The target is the chloroplast ATP synthase epsilon chain of Bigelowiella natans: MKLKVKIAIPGKVVWENEVDEVNIQTTTGKIGILPNHAPIIATVETSVLRMKSDESQNPILMVISDGYLSLEKNSIFIATDRCILEDNINASKLEEDYKTALERYNNAEKPGKKYIANKALKRINACYEILSYRNND

The starting design is a 63-residue minibinder: SKDREKRLSKKFSGLVAAVRDLNGEIDYLEKVGSSGASKRAKALRKIIKKLVKAMKKVVEQFN

Predicted starting complex, target first:
């Protein structure tokens, strides 16, 4: 018995498959989802989405931005503004982006600019988390 | 077409924002915990279910 996962961003479905477990960060905490879990409606935070399949020893990792998750009858629907698949993470570019985002955060004089820079930092930190996991594996 | 894609993307983003706002209000109402707050939270959950159905219909129109 499996979870059916569909992940959508504005304009397209970026990922759709079956998995055995989903781990995701919500505004009320981290949740782990297995088949036959009770229904869920949650707000998702910018973080690492982790999914496991019994057919593979390696988890499926990606960064999702703020969004929404619904679970009903083993079907998970995730709607998010941005999704970064692990294969699209470039370590050299990530370091450059980190320096830029940190500079913008430290120099931001308006709350809106600081908020935008902080969101970018959260995405970059999630990307680093994925790279760190793979380097230790 | 690009116009169709923009319209669908804007509709999707608007629905996500609406659900996020309603979830935030539900979180606050559940902290209050009164009978009136619980009744309001229940009503908001029904609205969210309709918005999620609408989101899924928009996603079905993606190429």
């Amino acid at each position: 018995m499996k979870l059916k996962v569909k992940i959508a961003i504005p304009g397209k479905v970026v990922w759709e498959n079956e998995v055995d477990e989903v781990n995701i960060q919500t505004t009320t905490g981290k949740i782990g989802i297995l088949p036959n879990h009770a229904p869920i409606i949650a707000t998702v935070e910018t973080s690492v989405l982790r999914m496991k399949s019994d057919e593979s020893q390696n988890p499926i990792l990606m960064v999702i931005s703020d969004g929404y998750l619904s679970l009903e009858k083993n079907s998970i629907f995730i709607a998010t503004d941005r999704c970064i698949l692990e294969d699209n993470i470039n370590a050299s570019k990530l370091e450059e982006d980190y320096k830029t985002a940190l500079e913008r955060y430290n120099n931001a004089e308006k709350p809106g600019k600081k908020y935008i820079a902080n969101k970018a930092l959260k995405r970059i930190n999630a990307c680093y988390e994925i790279l760190s996991y793979r380097n230790n594996d | 077409s690009k116009d169709r894609e923009k319209r669908l993307s804007k509709k999707f983003s608007g629905l996500v924002a609406a659900v996020r706002d309603l979830n935030g209000e539900i979180d606050y109402l559940e902290k209050v915990g009164s009978s009136g707050a619980s009744k309001r939270a229940k009503a908001l959950r029904k609205i969210i279910k309709k918005l999620v159905k609408a989101m899924k219909k928009v996603v079905e129109q993606f190429n």

The site consists mostly of strands and adjoining loops. From the binder's first helix, Phe12 rests against target Ala8, Ile9, Pro10 and Ala79, Ser9 hydrogen-bonds to the backbone of target Gly11, and Val19 meets target Tyr68. The second helix lies across target Ile41, Tyr68 and Phe77, and the binder's Phe62, in the loop beyond it, reaches target Gly11 and Lys12. All structures and binding outcomes here are computed, and none has been measured.

## Mutant 1

Following Asp3Glu + Ser9Gln + Phe12Tyr, predicted binding is greatly reduced. In the binder's first helix, Asp3 has no lasting contact, but Ser9 and Phe12 both lean on target Pro10. The mutant cannot be placed reliably, so its contacts offer no explanation, and the starting design stays.

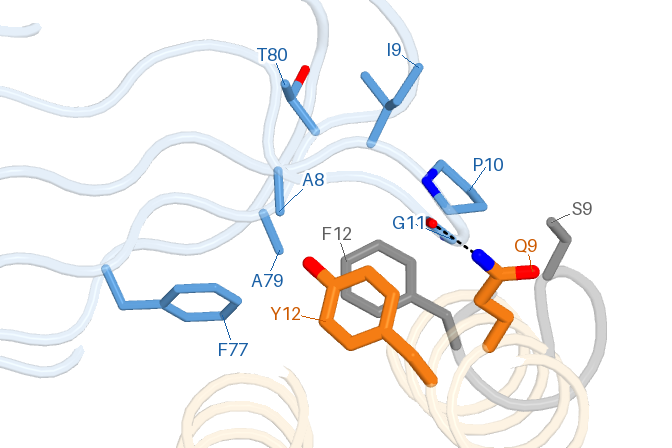
Phe12Tyr and Ser9Gln near target Pro10, Gly11 and Ala79, with old side chains gray, new ones orange and target residues blue. Each close-up shows one of several predicted models, with close polar atoms joined by dashes; some don't hold up in repeat predictions, and the text doesn't count them.

## Mutant 2

Under Ser9Asn + Asn23Gln + Phe62His, computed affinity drops sharply. The binder's Asn23 only grazes the target, whereas Ser9 and Phe62 engage the target's Gly11 loop. Disturbing that pair may be the cost, though the new arrangement is uncertain.

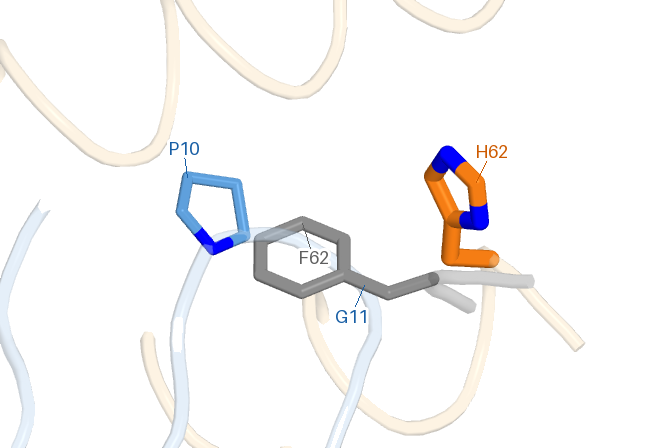
Phe62His near target Pro10 and Gly11, with the previous binder superimposed on the new pose.

## Mutant 3

With Phe12Tyr + Phe62Met, modelled binding weakens greatly. Both of the binder's aromatic contacts around the target's loop change: one ring gains a hydroxyl, and the other becomes a flexible chain. Without a dependable structure, either could be responsible.

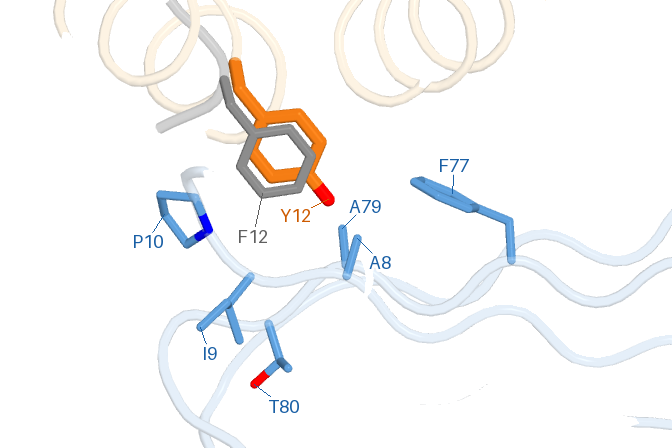
Phe12Tyr beside target Ala8, Pro10 and Ala79.

## Mutant 4

Phe12Met + Val19Met makes the binder inferior in predicted binding to the best design so far. Methionine keeps both first-helix positions hydrophobic but changes the shapes offered to target Pro10 and Tyr68. Shape may therefore matter, although the new contacts are unresolved.

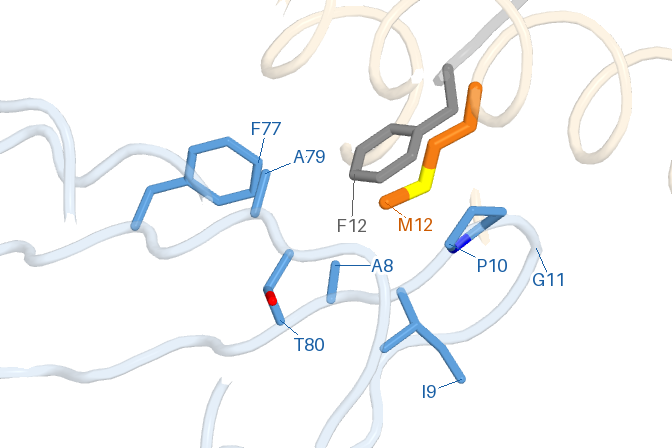
Phe12Met beside target Ala8, Ile9, Pro10 and Ala79.

## Mutant 5

The binder is altered by Ser9Glu + Ser35Lys + Ser38Met, and its predicted grip stays about the same. Binder positions 35 and 38 remain out of steady contact. Glu9 lies against target Pro10 and Gly11 without serine's hydrogen bond, while new packing elsewhere, on target Pro10, Ile41 and Thr43, may compensate. The starting design is retained.

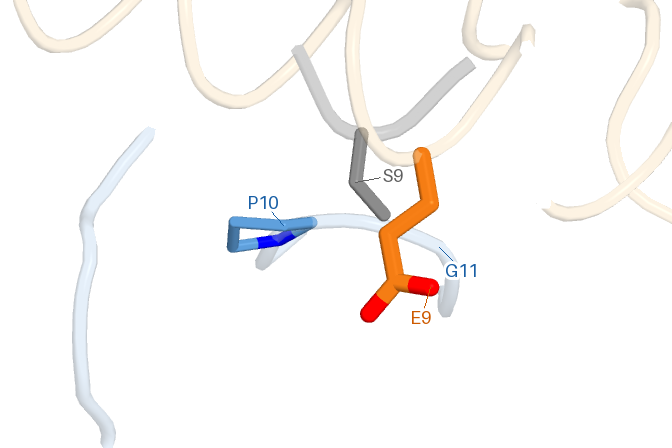
Ser9Glu next to target Pro10 and Gly11.

## Mutant 6

Following Asn23Phe + Val59Phe, computed binding is reduced. The binder's Val59, on the second helix, fits against target Ala8 and Phe77, and Asn23 skims the strand around target Thr43. Large rings might crowd either spot, but the model is too uncertain to show this.

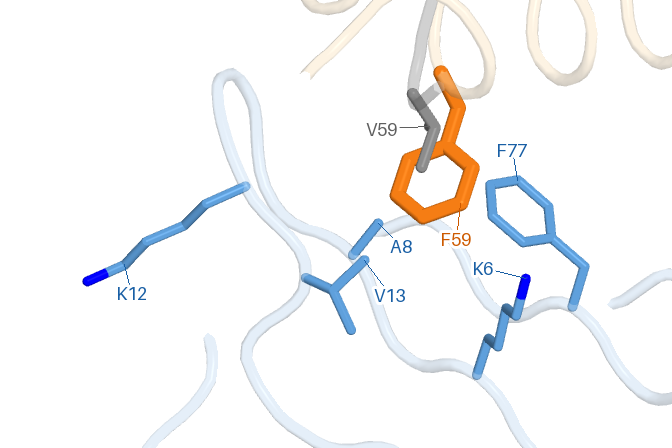
Val59Phe near target Ala8, Val13 and Phe77.

## Mutant 7

Under Phe12Tyr + Asn23Gln, predicted affinity goes up, and this becomes the best design so far. The binder's Tyr12 preserves the ring's packing and adds hydrogen bonds to the backbone of target Ala8 and Thr80. Gln23 only brushes target Thr43, and Phe62 gains target Pro10. Neither replacement is isolated, but their success together casts suspicion on their companions in mutants 1 to 3.

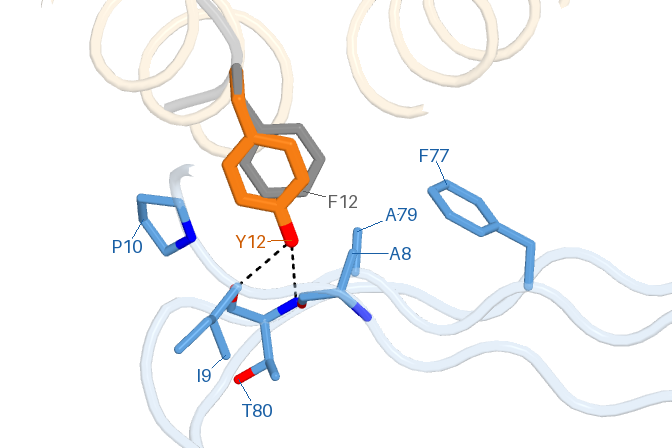
Phe12Tyr with target Ala8, Pro10, Ala79 and Thr80.

## Mutant 8

With Ser9Lys + Tyr12Phe, modelled binding holds roughly steady. Both binder positions keep their packing but give up hydrogen bonds to the target backbone, and Phe62 leaves target Pro10. Those bonds seem dispensable, unless lysine offsets their loss. Mutant 7 remains the reference.

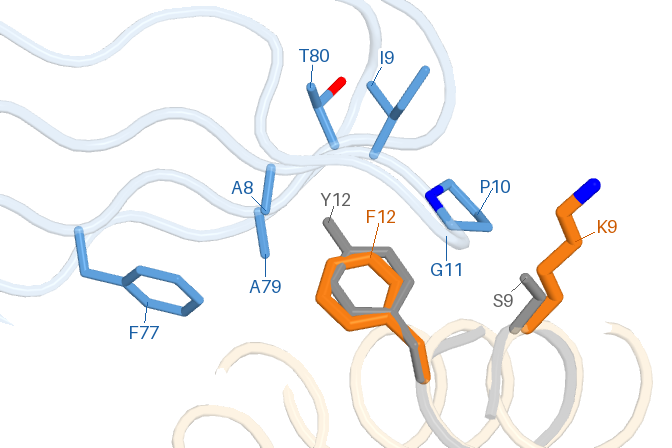
Tyr12Phe and Ser9Lys near target Ala8, Pro10, Gly11 and Thr80.

## Mutant 9

Ser13Glu + Asp27Ser + Phe62Ser is expected to leave the binder far inferior to the best design so far. Its Ser13 and Asp27 make only glancing contacts, while Phe62 covers target Pro10, Gly11 and Lys12. Losing that ring is a plausible cause, with no trustworthy pose to confirm it.

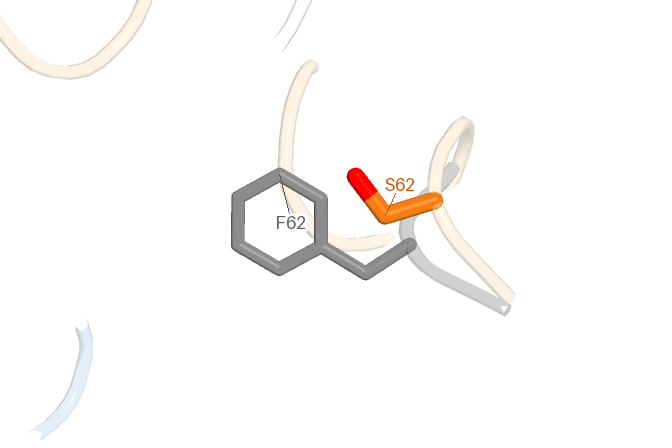
Phe62Ser, with the previous binder overlaid on the new pose.

## Mutant 10

The binder receives Tyr12Val + Gln23Val + Val59Leu, and its computed grip loosens greatly. Valine at binder position 12 lacks both the ring and the hydroxyl, and leucine adds bulk where Val59 meets target Ala8 and Phe77. Either could spoil the fit, but the mutant's placement is doubtful.

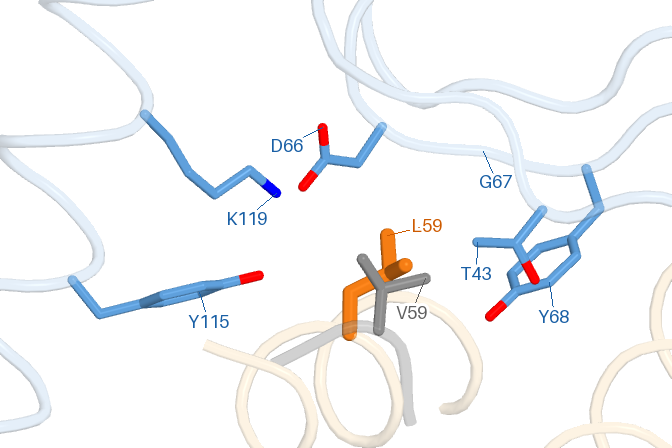
Val59Leu near target Thr43, Asp66 and Tyr68, with the previous binder superimposed on the new pose.

## Mutant 11

Following Ser9Arg + Ser13Leu, predicted binding is essentially unaltered. The binder's Arg9 touches target Gly11 without a hydrogen bond, Leu13 settles against target Pro10, and Lys56 gains a hydrogen bond to target Ser70. Gains and losses appear to balance, and mutant 7 is kept.

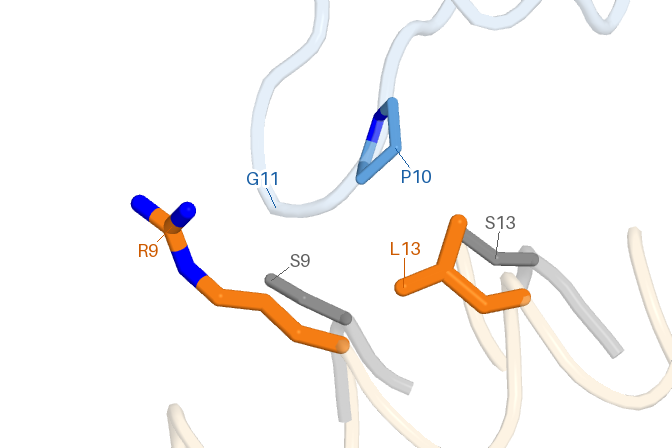
Ser9Arg and Ser13Leu beside target Pro10 and Gly11.

## Mutant 12

Under Glu5His + Ser13Gly + Lys56Met, expected affinity falls steeply. Of the original binder residues, only Lys56 has a firm contact, with target Phe77. Glycine could also destabilize the first helix, but no clear binding mode emerges to separate these possibilities.

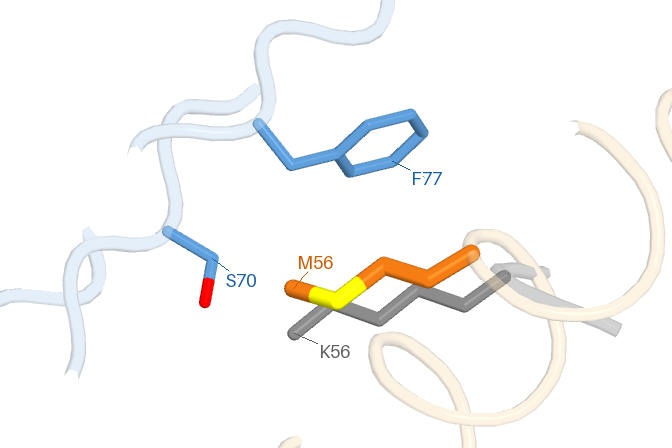
Lys56Met near target Ser70 and Phe77.

## Mutant 13

With Ser9Phe + Tyr12Thr, predicted binding weakens severely. Threonine is probably too short to fill the space that the binder's Tyr12 occupies between target Pro10 and Ala79. A ring at position 9 does not rescue the mutant, whose contacts remain undefined.

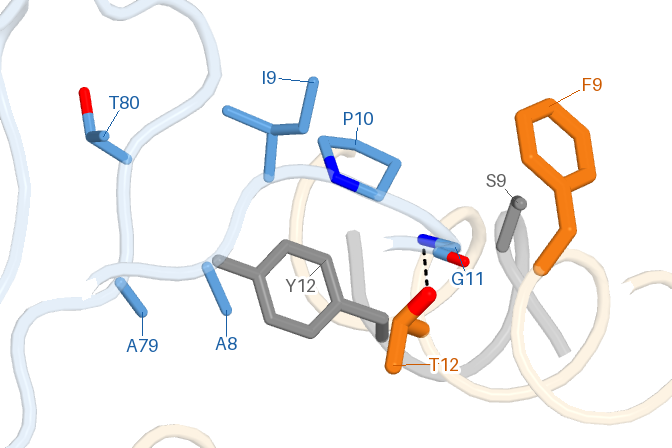
Tyr12Thr and Ser9Phe near target Pro10, Gly11 and Ala79.

## Mutant 14

In computed binding, Ser9Gln + Ser13Arg + Phe62Met puts the binder far below the best design so far. All three positions border target Pro10, and the new pose is unreliable. Every mutant so far lacking the binder's Phe62 fares very poorly, which suggests that the ring matters, although it never changes alone.

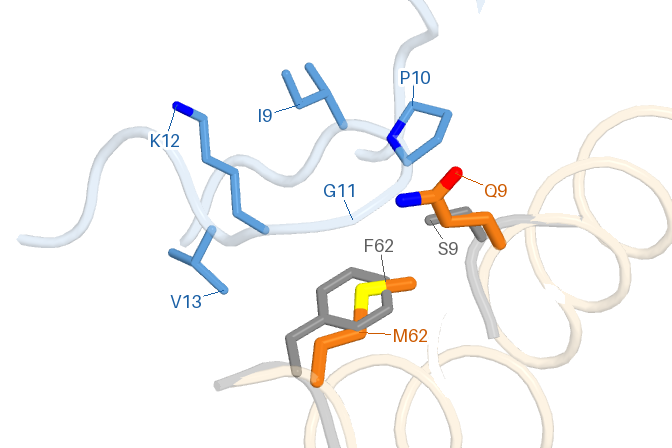
Phe62Met and Ser9Gln around target Pro10, Gly11 and Lys12.

## Mutant 15

The binder is altered by Tyr12Asn + Val16His, and its modelled grip becomes much looser. A small polar amide replaces the ring on a largely nonpolar patch, and a bulkier histidine replaces the valine near target Ala79. Poorer packing is a reasonable inference, though the complex is not well defined.

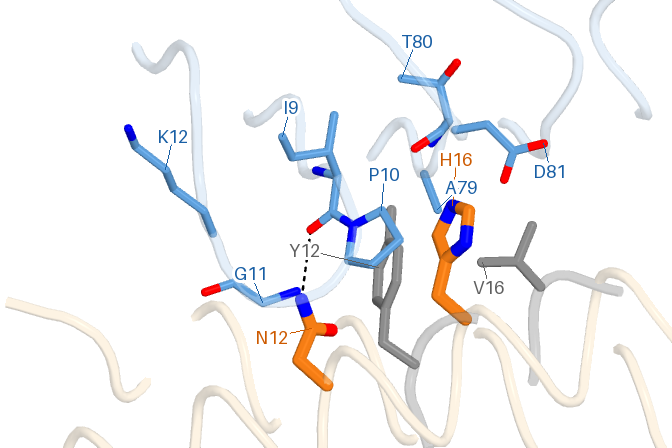
Tyr12Asn and Val16His near target Pro10, Ala79 and Thr80.

## Mutant 16

Following Glu5Met + Asp27Glu, predicted binding is greatly enhanced, and both replacements are carried forward. The binder's Met5 reaches target Gly11, where glutamate has no stable contact. Glu27, one carbon longer than aspartate, turns a faint touch into a hydrogen bond with target Thr27 and rests against target Thr28.

Between them, the binder's Arg20 engages target Thr43 and the backbone of target Val44, and Tyr12 adds packing against target Thr80. On the second helix, Lys56 loses target Phe77 and Val59 loses target Ala8. Securing both ends of the first helix may explain the gain, but neither replacement can be credited alone.

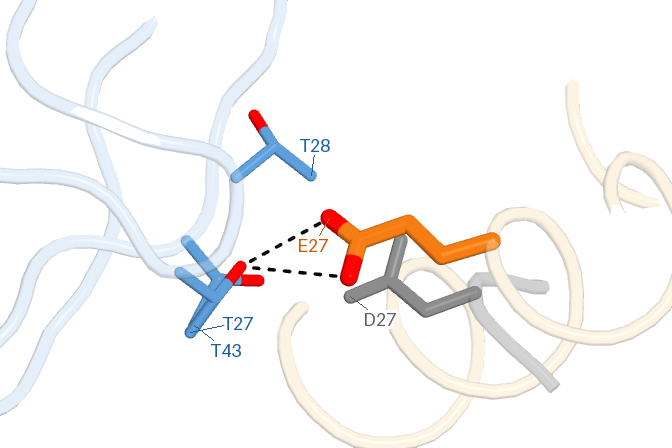
Asp27Glu with target Thr27, Thr28 and Thr43.

## Mutant 17

Under Tyr12Phe + Gln23Asn + Met55Thr, computed affinity goes up slightly, and the replacements are kept. The binder's Thr55 still sits against target Tyr68 and Phe77 and adds a hydrogen bond to that tyrosine. Asn23 bonds to target Thr43, replacing the bond from Gln23 to the backbone of target Ile41 in mutant 16. Phe12 loses tyrosine's hydrogen bonds but retains most of its packing. The binder's Val16 also gains target Gly67 and Ala79, and Val52 gains target Ser70, so the small advantage may have several sources.

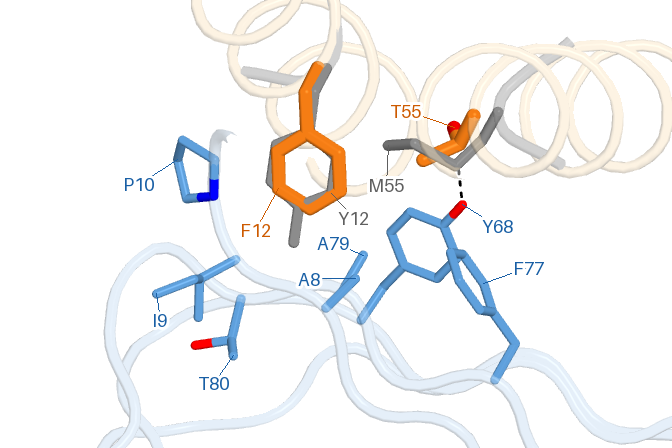
Tyr12Phe and Met55Thr near target Pro10, Tyr68, Phe77 and Ala79.

## What the predictions favor

Mutant 17 is the best design overall: SKDRMKRLSKKFSGLVAAVRDLNGEIEYLEKVGSSGASKRAKALRKIIKKLVKATKKVVEQFN

It differs from the start by Glu5Met + Asp27Glu + Met55Thr and is predicted to bind far better, with a confidently modelled interface.

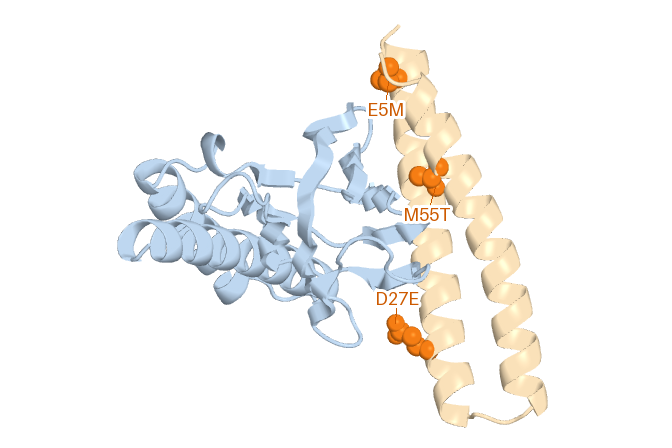
The whole final complex, with the target pale blue, the binder pale orange and the side chains that differ from the start as orange spheres.

The predictions favor aromatic rings at binder positions 12 and 62, around the target's Pro10 and Gly11 loop. Phenylalanine or tyrosine serves at 12, and phenylalanine at 62. The binder's Val16, Val19, Ile48, Val52 and Val59 provide aliphatic packing across the strands bearing target Ile41, Tyr68, Phe77 and Ala79. Beside them, Lys56 lies against target Phe77, and Thr55 combines packing with a hydrogen bond to target Tyr68.

The polar end of the site appears to suit side chains that can reach a bonding partner. The binder's Arg20 forms a salt bridge with target Asp66 and bonds to the backbone of target Val44 and Gly67, Asn23 bonds to target Thr43, and Glu27 to target Thr27. Met5 accompanies the largest gain, though its contact does not persist in the final model. Binder position 9 is more permissive, with glutamate, lysine and arginine each appearing in mutants that hold level.

The predictions disfavor combinations that remove the ring at binder position 12, replace Phe62, or enlarge the valines at 16, 19 or 59, as well as the one placing glycine in the first helix. Because every mutant carries several replacements, these are patterns to design by, and the effect of any single replacement remains an inference.